The site on this target, a DUF5018 domain-containing protein from Bacteroidota, poses a problem of mixed chemistry. Its strands and loops place small and branched hydrophobic side chains among polar groups, charges and exposed backbone. A nanobody must cover the greasy parts without leaving the polar ones short of partners.

Target sequence: MYAYPSSDSNKTDITAFSLLNEKGENVVIESKIDSETGTITVKATPGTSLNRLVPRAAVSEGVVIEPIMGTYTDFSSPVSYTLIAGNRTTKQTWTISVSF

Starting nanobody: EVQLVESGGGLVQAGGSLRLSCAASGFTVSSNDMYWYRQAPGKEREWVAAIKSGGNTYYADSVKGRFTISRDNSKNTVYLQMNSLKPEDTAVYYCNVIIILPGGGILEYWGQGTQVTVSS

This is the structural model for those sequences.
Amino acid sequence: MYAYPSSDSNKTDITAFSLLNEKGENVVIESKIDSETGTITVKATPGTSLNRLVPRAAVSEGVVIEPIMGTYTDFSSPVSYTLIAGNRTTKQTWTISVSF
Amino acid sequence: EVQLVESGGGLVQAGGSLRLSCAASGFTVSSNDMYWYRQAPGKEREWVAAIKSGGNTYYADSVKGRFTISRDNSKNTVYLQMNSLKPEDTAVYYCNVIIILPGGGILEYWGQGTQVTVSS
């Protein structure tokens, strides 16, 4: 969920990431999170339908994510989110790519 | 309080075997996806194996056929049986869990790691 209050923080990290299928099961076997490039590479359970997954992330305190993360999302091609730091001026675009 | 404590590392000659243990507290191993990772000096941490809450297991290509992940639910412990060890398996091995909260948040925990050294 998004943090309401702003802060002086300039952090825009994703520190942990999961993808849930329609049964609520986490389909991530491996994730590689690279804060320097703003990328997450996910290896998913073979046979997963990628077009309707729910992303979940742990992010730096105070971050707001655009668009809203946590709805059914099509990961059959790379998906991007913008993380806006607590200071509301520092931003980083993160791209998530999913494969088998 | 969630804790993961790895043990069973050590020095072993190439071709040998070791069994690592990850004793978990603060959550139920069988209800969560559990992972083994490793990190060699000067290299990025890499995924080794996973056991999903439903019991299915998955392995990195570099260890498939040699390593086996398993769990003992009565002891709340995850294991990594490592056979046919090679010098390139030398690394600190970490146990990892990601806990998915009902409200949609996630928590990630790591153990402190156990050193495995494989001599040629």

Residues are numbered sequentially along each chain, without an antibody numbering scheme. All structures and outcomes here are computed by modelling, and none is measured in an assay.

At the start, the binder's Tyr35 (CDR1) and Lys52 (CDR2) hydrogen-bond to target backbone, while its Trp47 (framework) and Tyr58 (CDR2) lie against target Ile29. In CDR3, Ile106 covers target residues 16–18 and 56–58. Each variant is made from the incumbent, the best design so far, and compared with it.

Which better describes the K52R variant in the model: a stronger binder than the incumbent, or a weaker one?

Prediction: A far weaker one. The binder's Lys52 hydrogen-bonds to the backbone of target Asn26 and Val28, but with arginine the model cannot place the nanobody reliably. The charge is unchanged, so the shape of the guanidinium group may be at fault, though there are no contacts to confirm this.

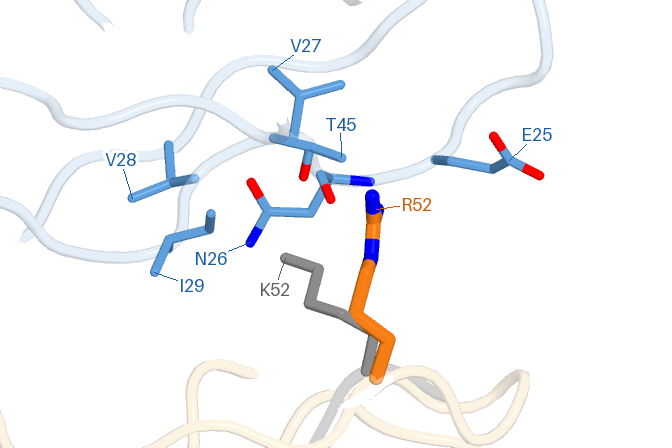
K52R laid onto the earlier design's pose near target Asn26, Val28 and Ile29, with the old side chain gray, the new one orange and target residues blue. Only one of the repeated predictions is pictured each time, with dashes for its possible hydrogen bonds; the description keeps to bonds found in a majority of the models.

Could you say whether K52F is expected to be a favourable change for binding?

Prediction: Yes, favourable. The binder gives up lysine's backbone hydrogen bonds and sets a ring against target Ile29 and Thr45, while its Asp33 and Tyr35 gain hydrogen bonds to target Asn26. This patch seems to suit a flat hydrophobic group better than a charged one. The variant becomes the incumbent.

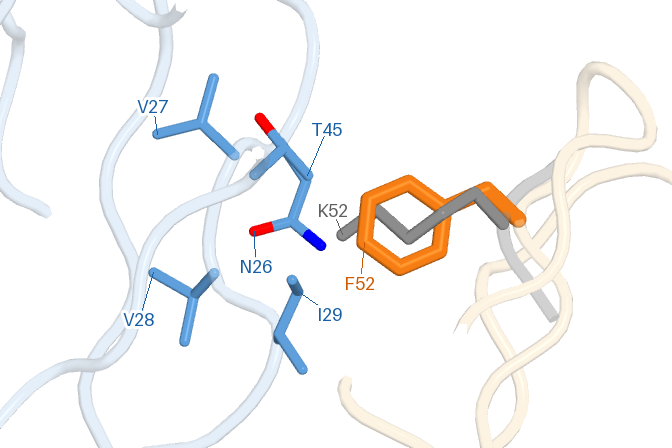
K52F beside target Asn26, Val28, Ile29 and Thr45.

Does D33N strengthen the modelled binding?

Prediction: Yes, it does. In CDR1, Asp33 touches and hydrogen-bonds to target Asn26; asparagine keeps the contact and bonds to that residue's backbone. The binder's Tyr35 loses its bond to Asn26, but Phe52 spreads onto target Val27 and Val28. A neutral amide can donate as well as accept hydrogen bonds and costs less to bury, which may explain the gain. D33N is carried forward.

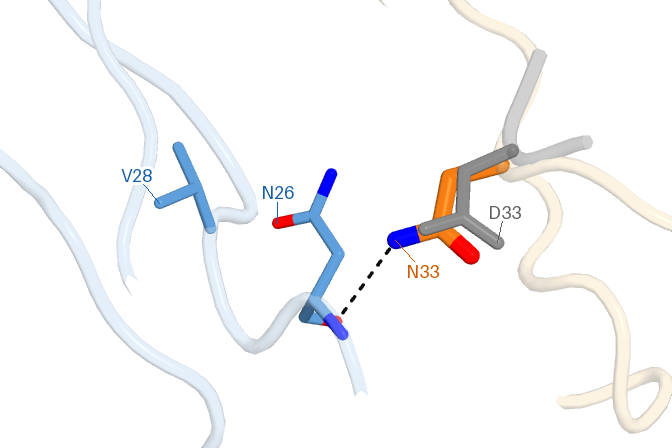
D33N with target Asn26 and Val28.

Is the E108W variant a stronger or a weaker binder in the model?

Prediction: A much weaker one. In CDR3, Glu108 rests on target Ala16, and tryptophan reaches Ala58 as well. The added contact does not explain the loss, although so large a ring might disturb the loop.

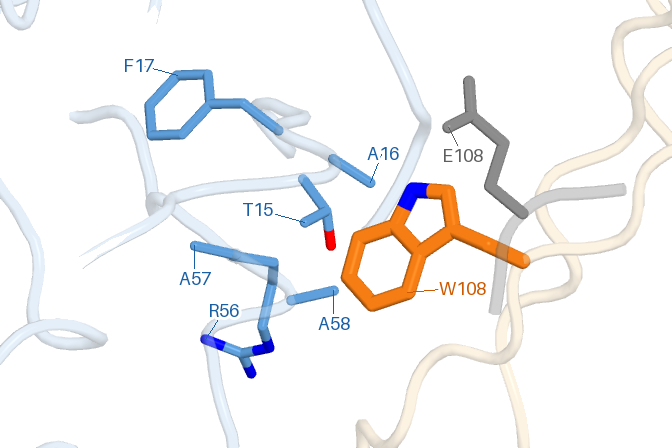
E108W near target Ala16 and Ala58.

Would G104A be expected to favour binding?

Prediction: It is neutral. The backbone of the binder's Gly104, in CDR3, hydrogen-bonds to target Arg56, whereas alanine only grazes that residue. The bond appears dispensable, and the incumbent stays.

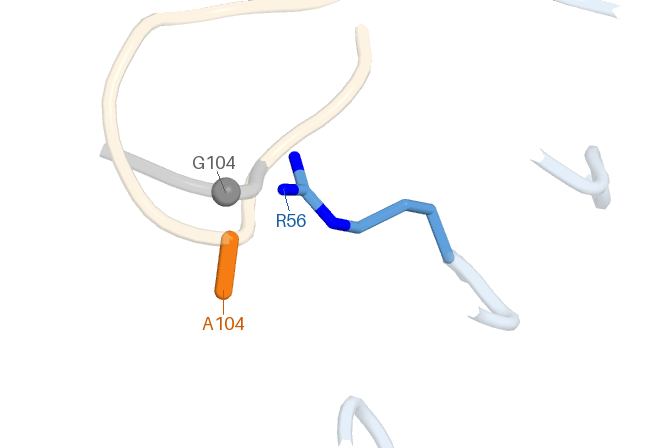
G104A next to target Arg56.

Does N33D/T57I/E108R strengthen the computed binding?

Prediction: No, binding gets far weaker. The binder's Asp33 bonds to target Asn26 without the amide's backbone bond, and Phe52 slips off target Val28. Position 57 in CDR2 has no lasting contact as either residue. Arg108 merely brushes target Ala16 and Ser31, though Ile106 gains contact with target Ser18. Undoing D33N probably contributes, but the blame cannot be divided among these changes.

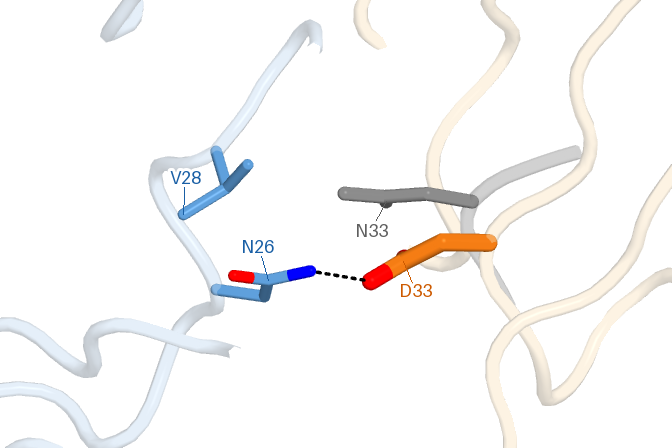
N33D, one of this variant's changes, with target Asn26 and Val28.

Which better describes N33Q in the model: stronger than the incumbent, or weaker?

Prediction: Far weaker. Glutamine still touches target Asn26, but its hydrogen bond moves to the backbone of Val28, and the binder's Phe52 loses contact with that valine. The same amide on a longer arm apparently overshoots and may compete with the ring.

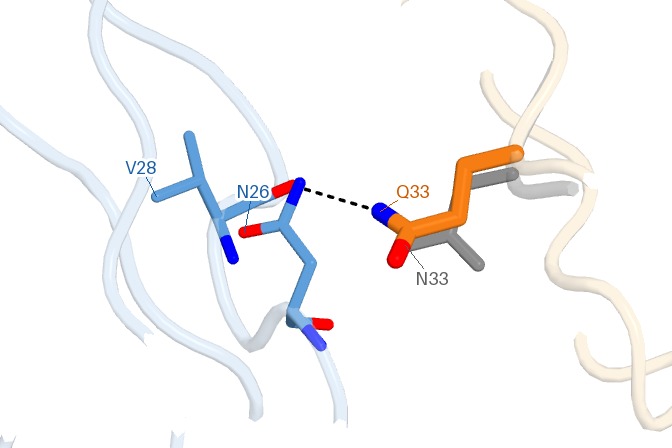
N33Q with target Asn26 and Val28.

Is I100E/L107K/E108P expected to be favourable for binding?

Prediction: Yes, favourable. In CDR3, Ile100 leans on target Leu20, while its replacement, glutamate, forms a salt bridge with target Arg56. Position 107 makes no sustained contact before or after. Pro108 keeps the contact with target Ala16, which the binder's Ile98 now joins, and Asn33 no longer nestles against target Asn26 but keeps its hydrogen bond. The charge pair is a plausible source of the gain, though it is not isolated here. All three changes enter the incumbent.

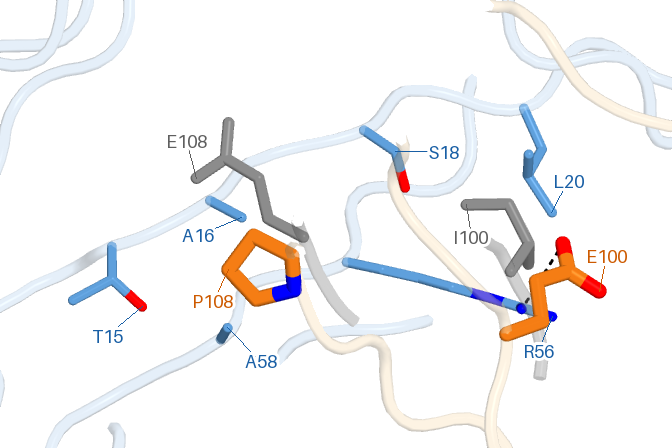
I100E and E108P near target Ala16, Leu20 and Arg56.

Does E100D/G105P/P108E strengthen the modelled binding?

Prediction: No, binding gets weaker. The binder's Asp100 keeps the salt bridge, lies against target Arg56 and adds a hydrogen bond to target Ser18, which Ile106 now also touches. Pro105 skims Arg56 as glycine does. Glu108 has only glancing contact with target Thr15 and Ala16, and Ile98 leaves Ala16. A shorter acid or a stiffer loop could be responsible; retaining the salt bridge is evidently not enough.

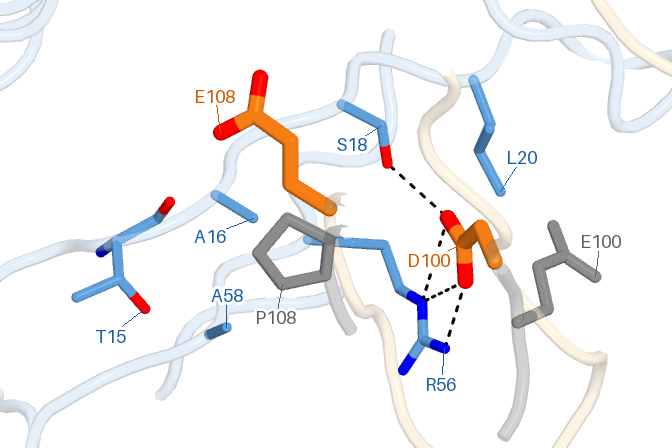
E100D and P108E near target Ala16, Ser18 and Arg56.

Is the Y58F variant modelled as a stronger binder, or a weaker one?

Prediction: Neither; it binds equivalently. Both rings sit against target Ile29 and Thr45, so the hydroxyl seems to add little. The incumbent keeps Tyr58.

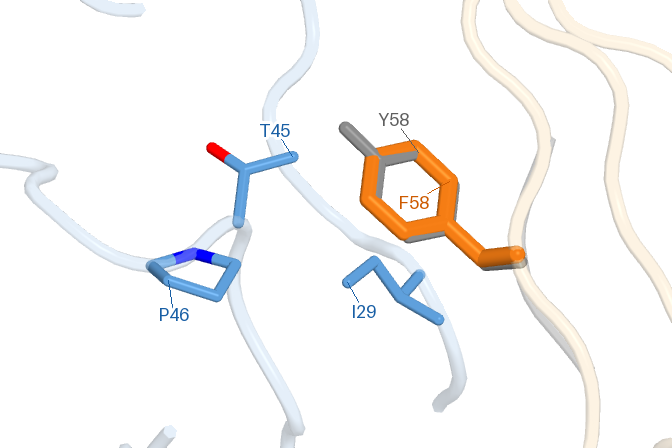
Y58F beside target Ile29, Thr45 and Pro46.

Could you say whether N33R/Y58E/E100D is expected to favour binding?

Prediction: No, it is strongly unfavourable. The model finds no dependable arrangement of the complex. The changes replace the binder's amide at target Asn26 with a long cation, swap a ring on target Ile29 and Thr45 for an acid, and shorten the partner of target Arg56. Any of these could contribute.

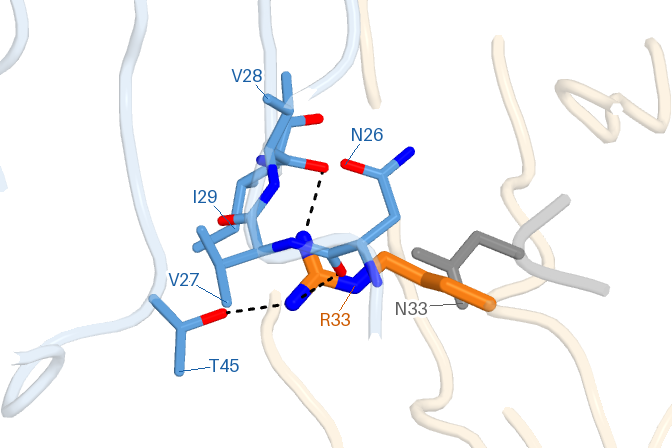
N33R, one of this variant's changes, near target Asn26, Val28 and Ile29.

Does P108E on its own strengthen the computed binding?

Prediction: No, binding stays about the same. Glutamate touches target Ala16 as proline does, and the binder's Ile98 loses its contact there at no clear cost. This suggests that the earlier CDR3 gain comes from I100E, L107K or both, and that the loss with E100D/G105P/P108E involves its first two changes. Pro108 stays.

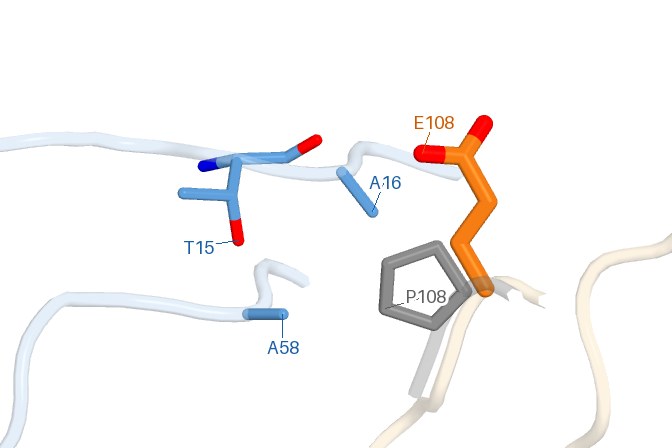
P108E with target Thr15, Ala16 and Ala58.

Which better describes Y35L/G105P/I106Y in the model: a stronger binder, or a weaker one?

Prediction: A far weaker one, with no trustworthy binding geometry. In the incumbent, Tyr35 bonds to the backbone of target Val28 and touches Ile29, Gly105 grazes target Arg56, and Ile106 fits against target Ala16, Phe17 and residues 56–58. Leucine has no side-chain hydrogen bond to offer, proline restricts the loop, and tyrosine may be too large for isoleucine's place. Their effects cannot be separated.

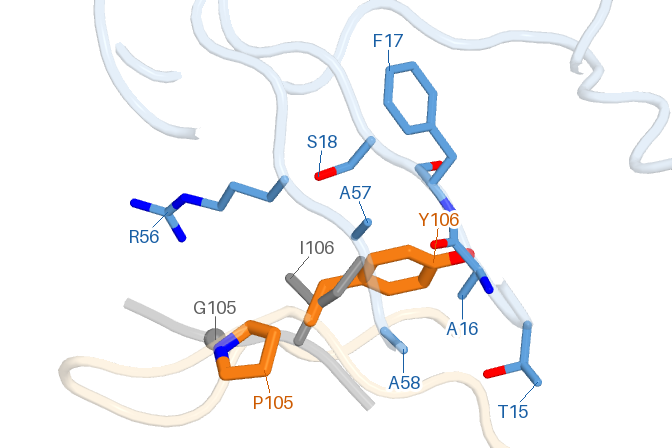
I106Y and G105P laid onto the earlier design's pose near target Ala16, Phe17, Arg56 and Ala58.

Would Y35W be expected to favour binding?

Prediction: It is neither favourable nor harmful. Tryptophan trades tyrosine's bond to target Val28 and its side-chain contact with Ile29 for a hydrogen bond to the Ile29 backbone. Either aromatic donor seems able to serve this stretch of the target. Tyr35 stays.

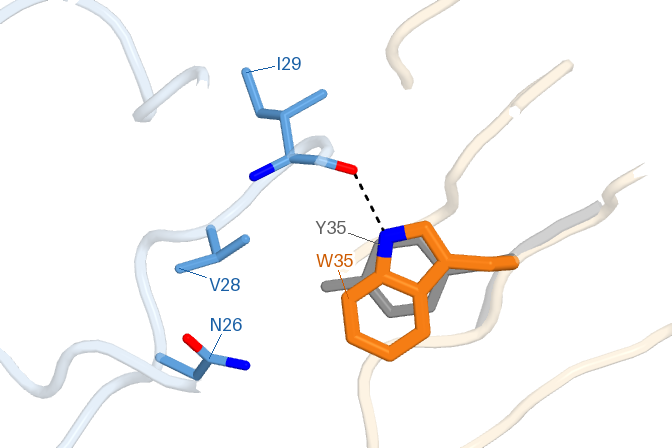
Y35W with target Asn26, Val28 and Ile29.

Does G105T strengthen the modelled binding?

Prediction: No, binding is about the same. Threonine loses glycine's faint contact with target Arg56, while the binder's Glu100 settles closer against that arginine. Position 105 appears peripheral, and the incumbent is unchanged.

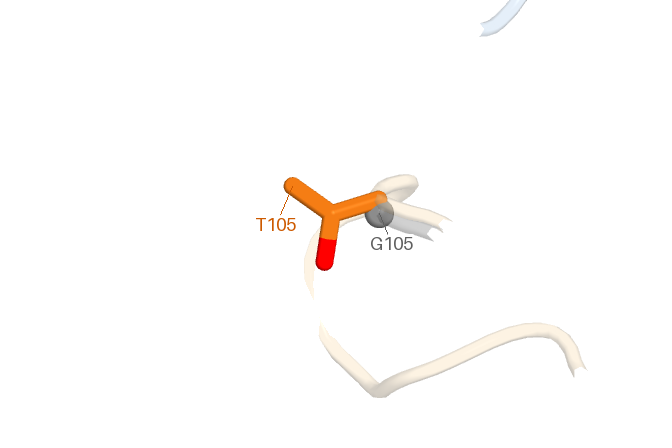
G105T, with no target residue close enough to be drawn.

Is F52V/I98Q/P108T a stronger or a weaker binder in the model?

Prediction: A much weaker one. The binder's Phe52 spans target Val27, Val28, Ile29 and Thr45, whereas valine hardly reaches Thr45. Gln98 exchanges contact with target Ala16 for a hydrogen bond to the backbone of target Phe17, and Thr108 only skims target Thr15 and Ala16. Losing the ring is a likely cause, though it is not tested alone.

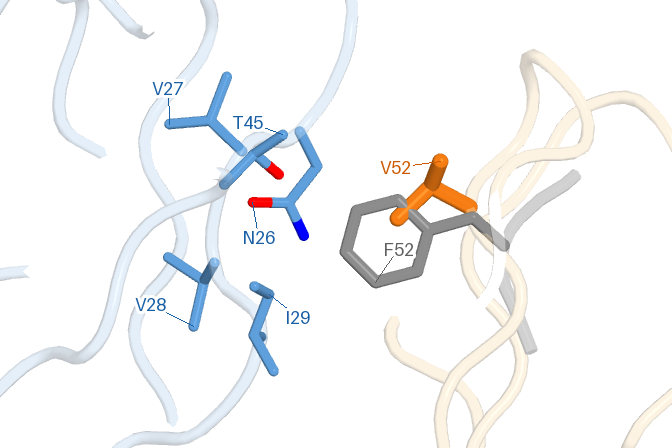
F52V, one of this variant's changes, near target Val27, Val28, Ile29 and Thr45.

The best design overall carries D33N/K52F/I100E/L107K/E108P. It is predicted to bind far better than the start, and its interface is modelled with confidence.

Final nanobody: EVQLVESGGGLVQAGGSLRLSCAASGFTVSSNNMYWYRQAPGKEREWVAAIFSGGNTYYADSVKGRFTISRDNSKNTVYLQMNSLKPEDTAVYYCNVIIELPGGGIKPYWGQGTQVTVSS

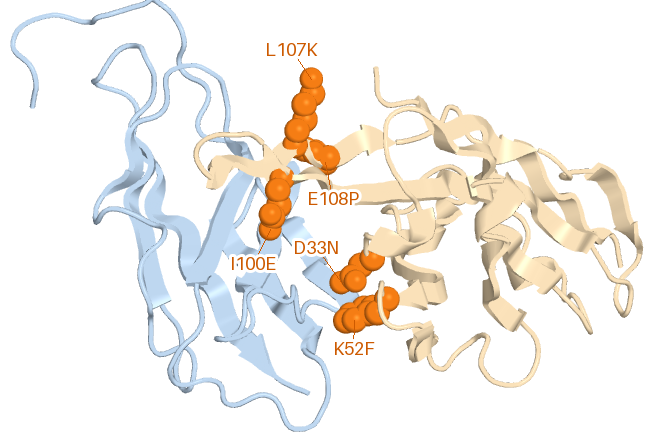
The whole final complex, with the target pale blue, the binder pale orange and side chains that differ from the start as orange spheres.

The predictions favor a binder that covers the target's Val27–Ile29 stretch and Thr45 with aromatic rings: phenylalanine at 52, tyrosine or phenylalanine at 58, and the framework's Trp47, which is never varied. Beside them, the target's backbone is best met by a short neutral amide at binder position 33 and an aromatic hydrogen-bond donor at 35. In CDR3, the favored design pairs Glu100 with target Arg56 and keeps Ile106 against the surface around target Ala16 and Ala58, although neither residue is tested alone. Position 108 accepts proline or glutamate, 104 tolerates alanine and 105 threonine.

The predictions argue against arginine or lysine at 52, glutamine or aspartate at 33, and tryptophan at 108. Valine at 52, an acid at 58, aspartate at 100, proline at 105 and tyrosine at 106 also deserve caution, but they appear only alongside other changes.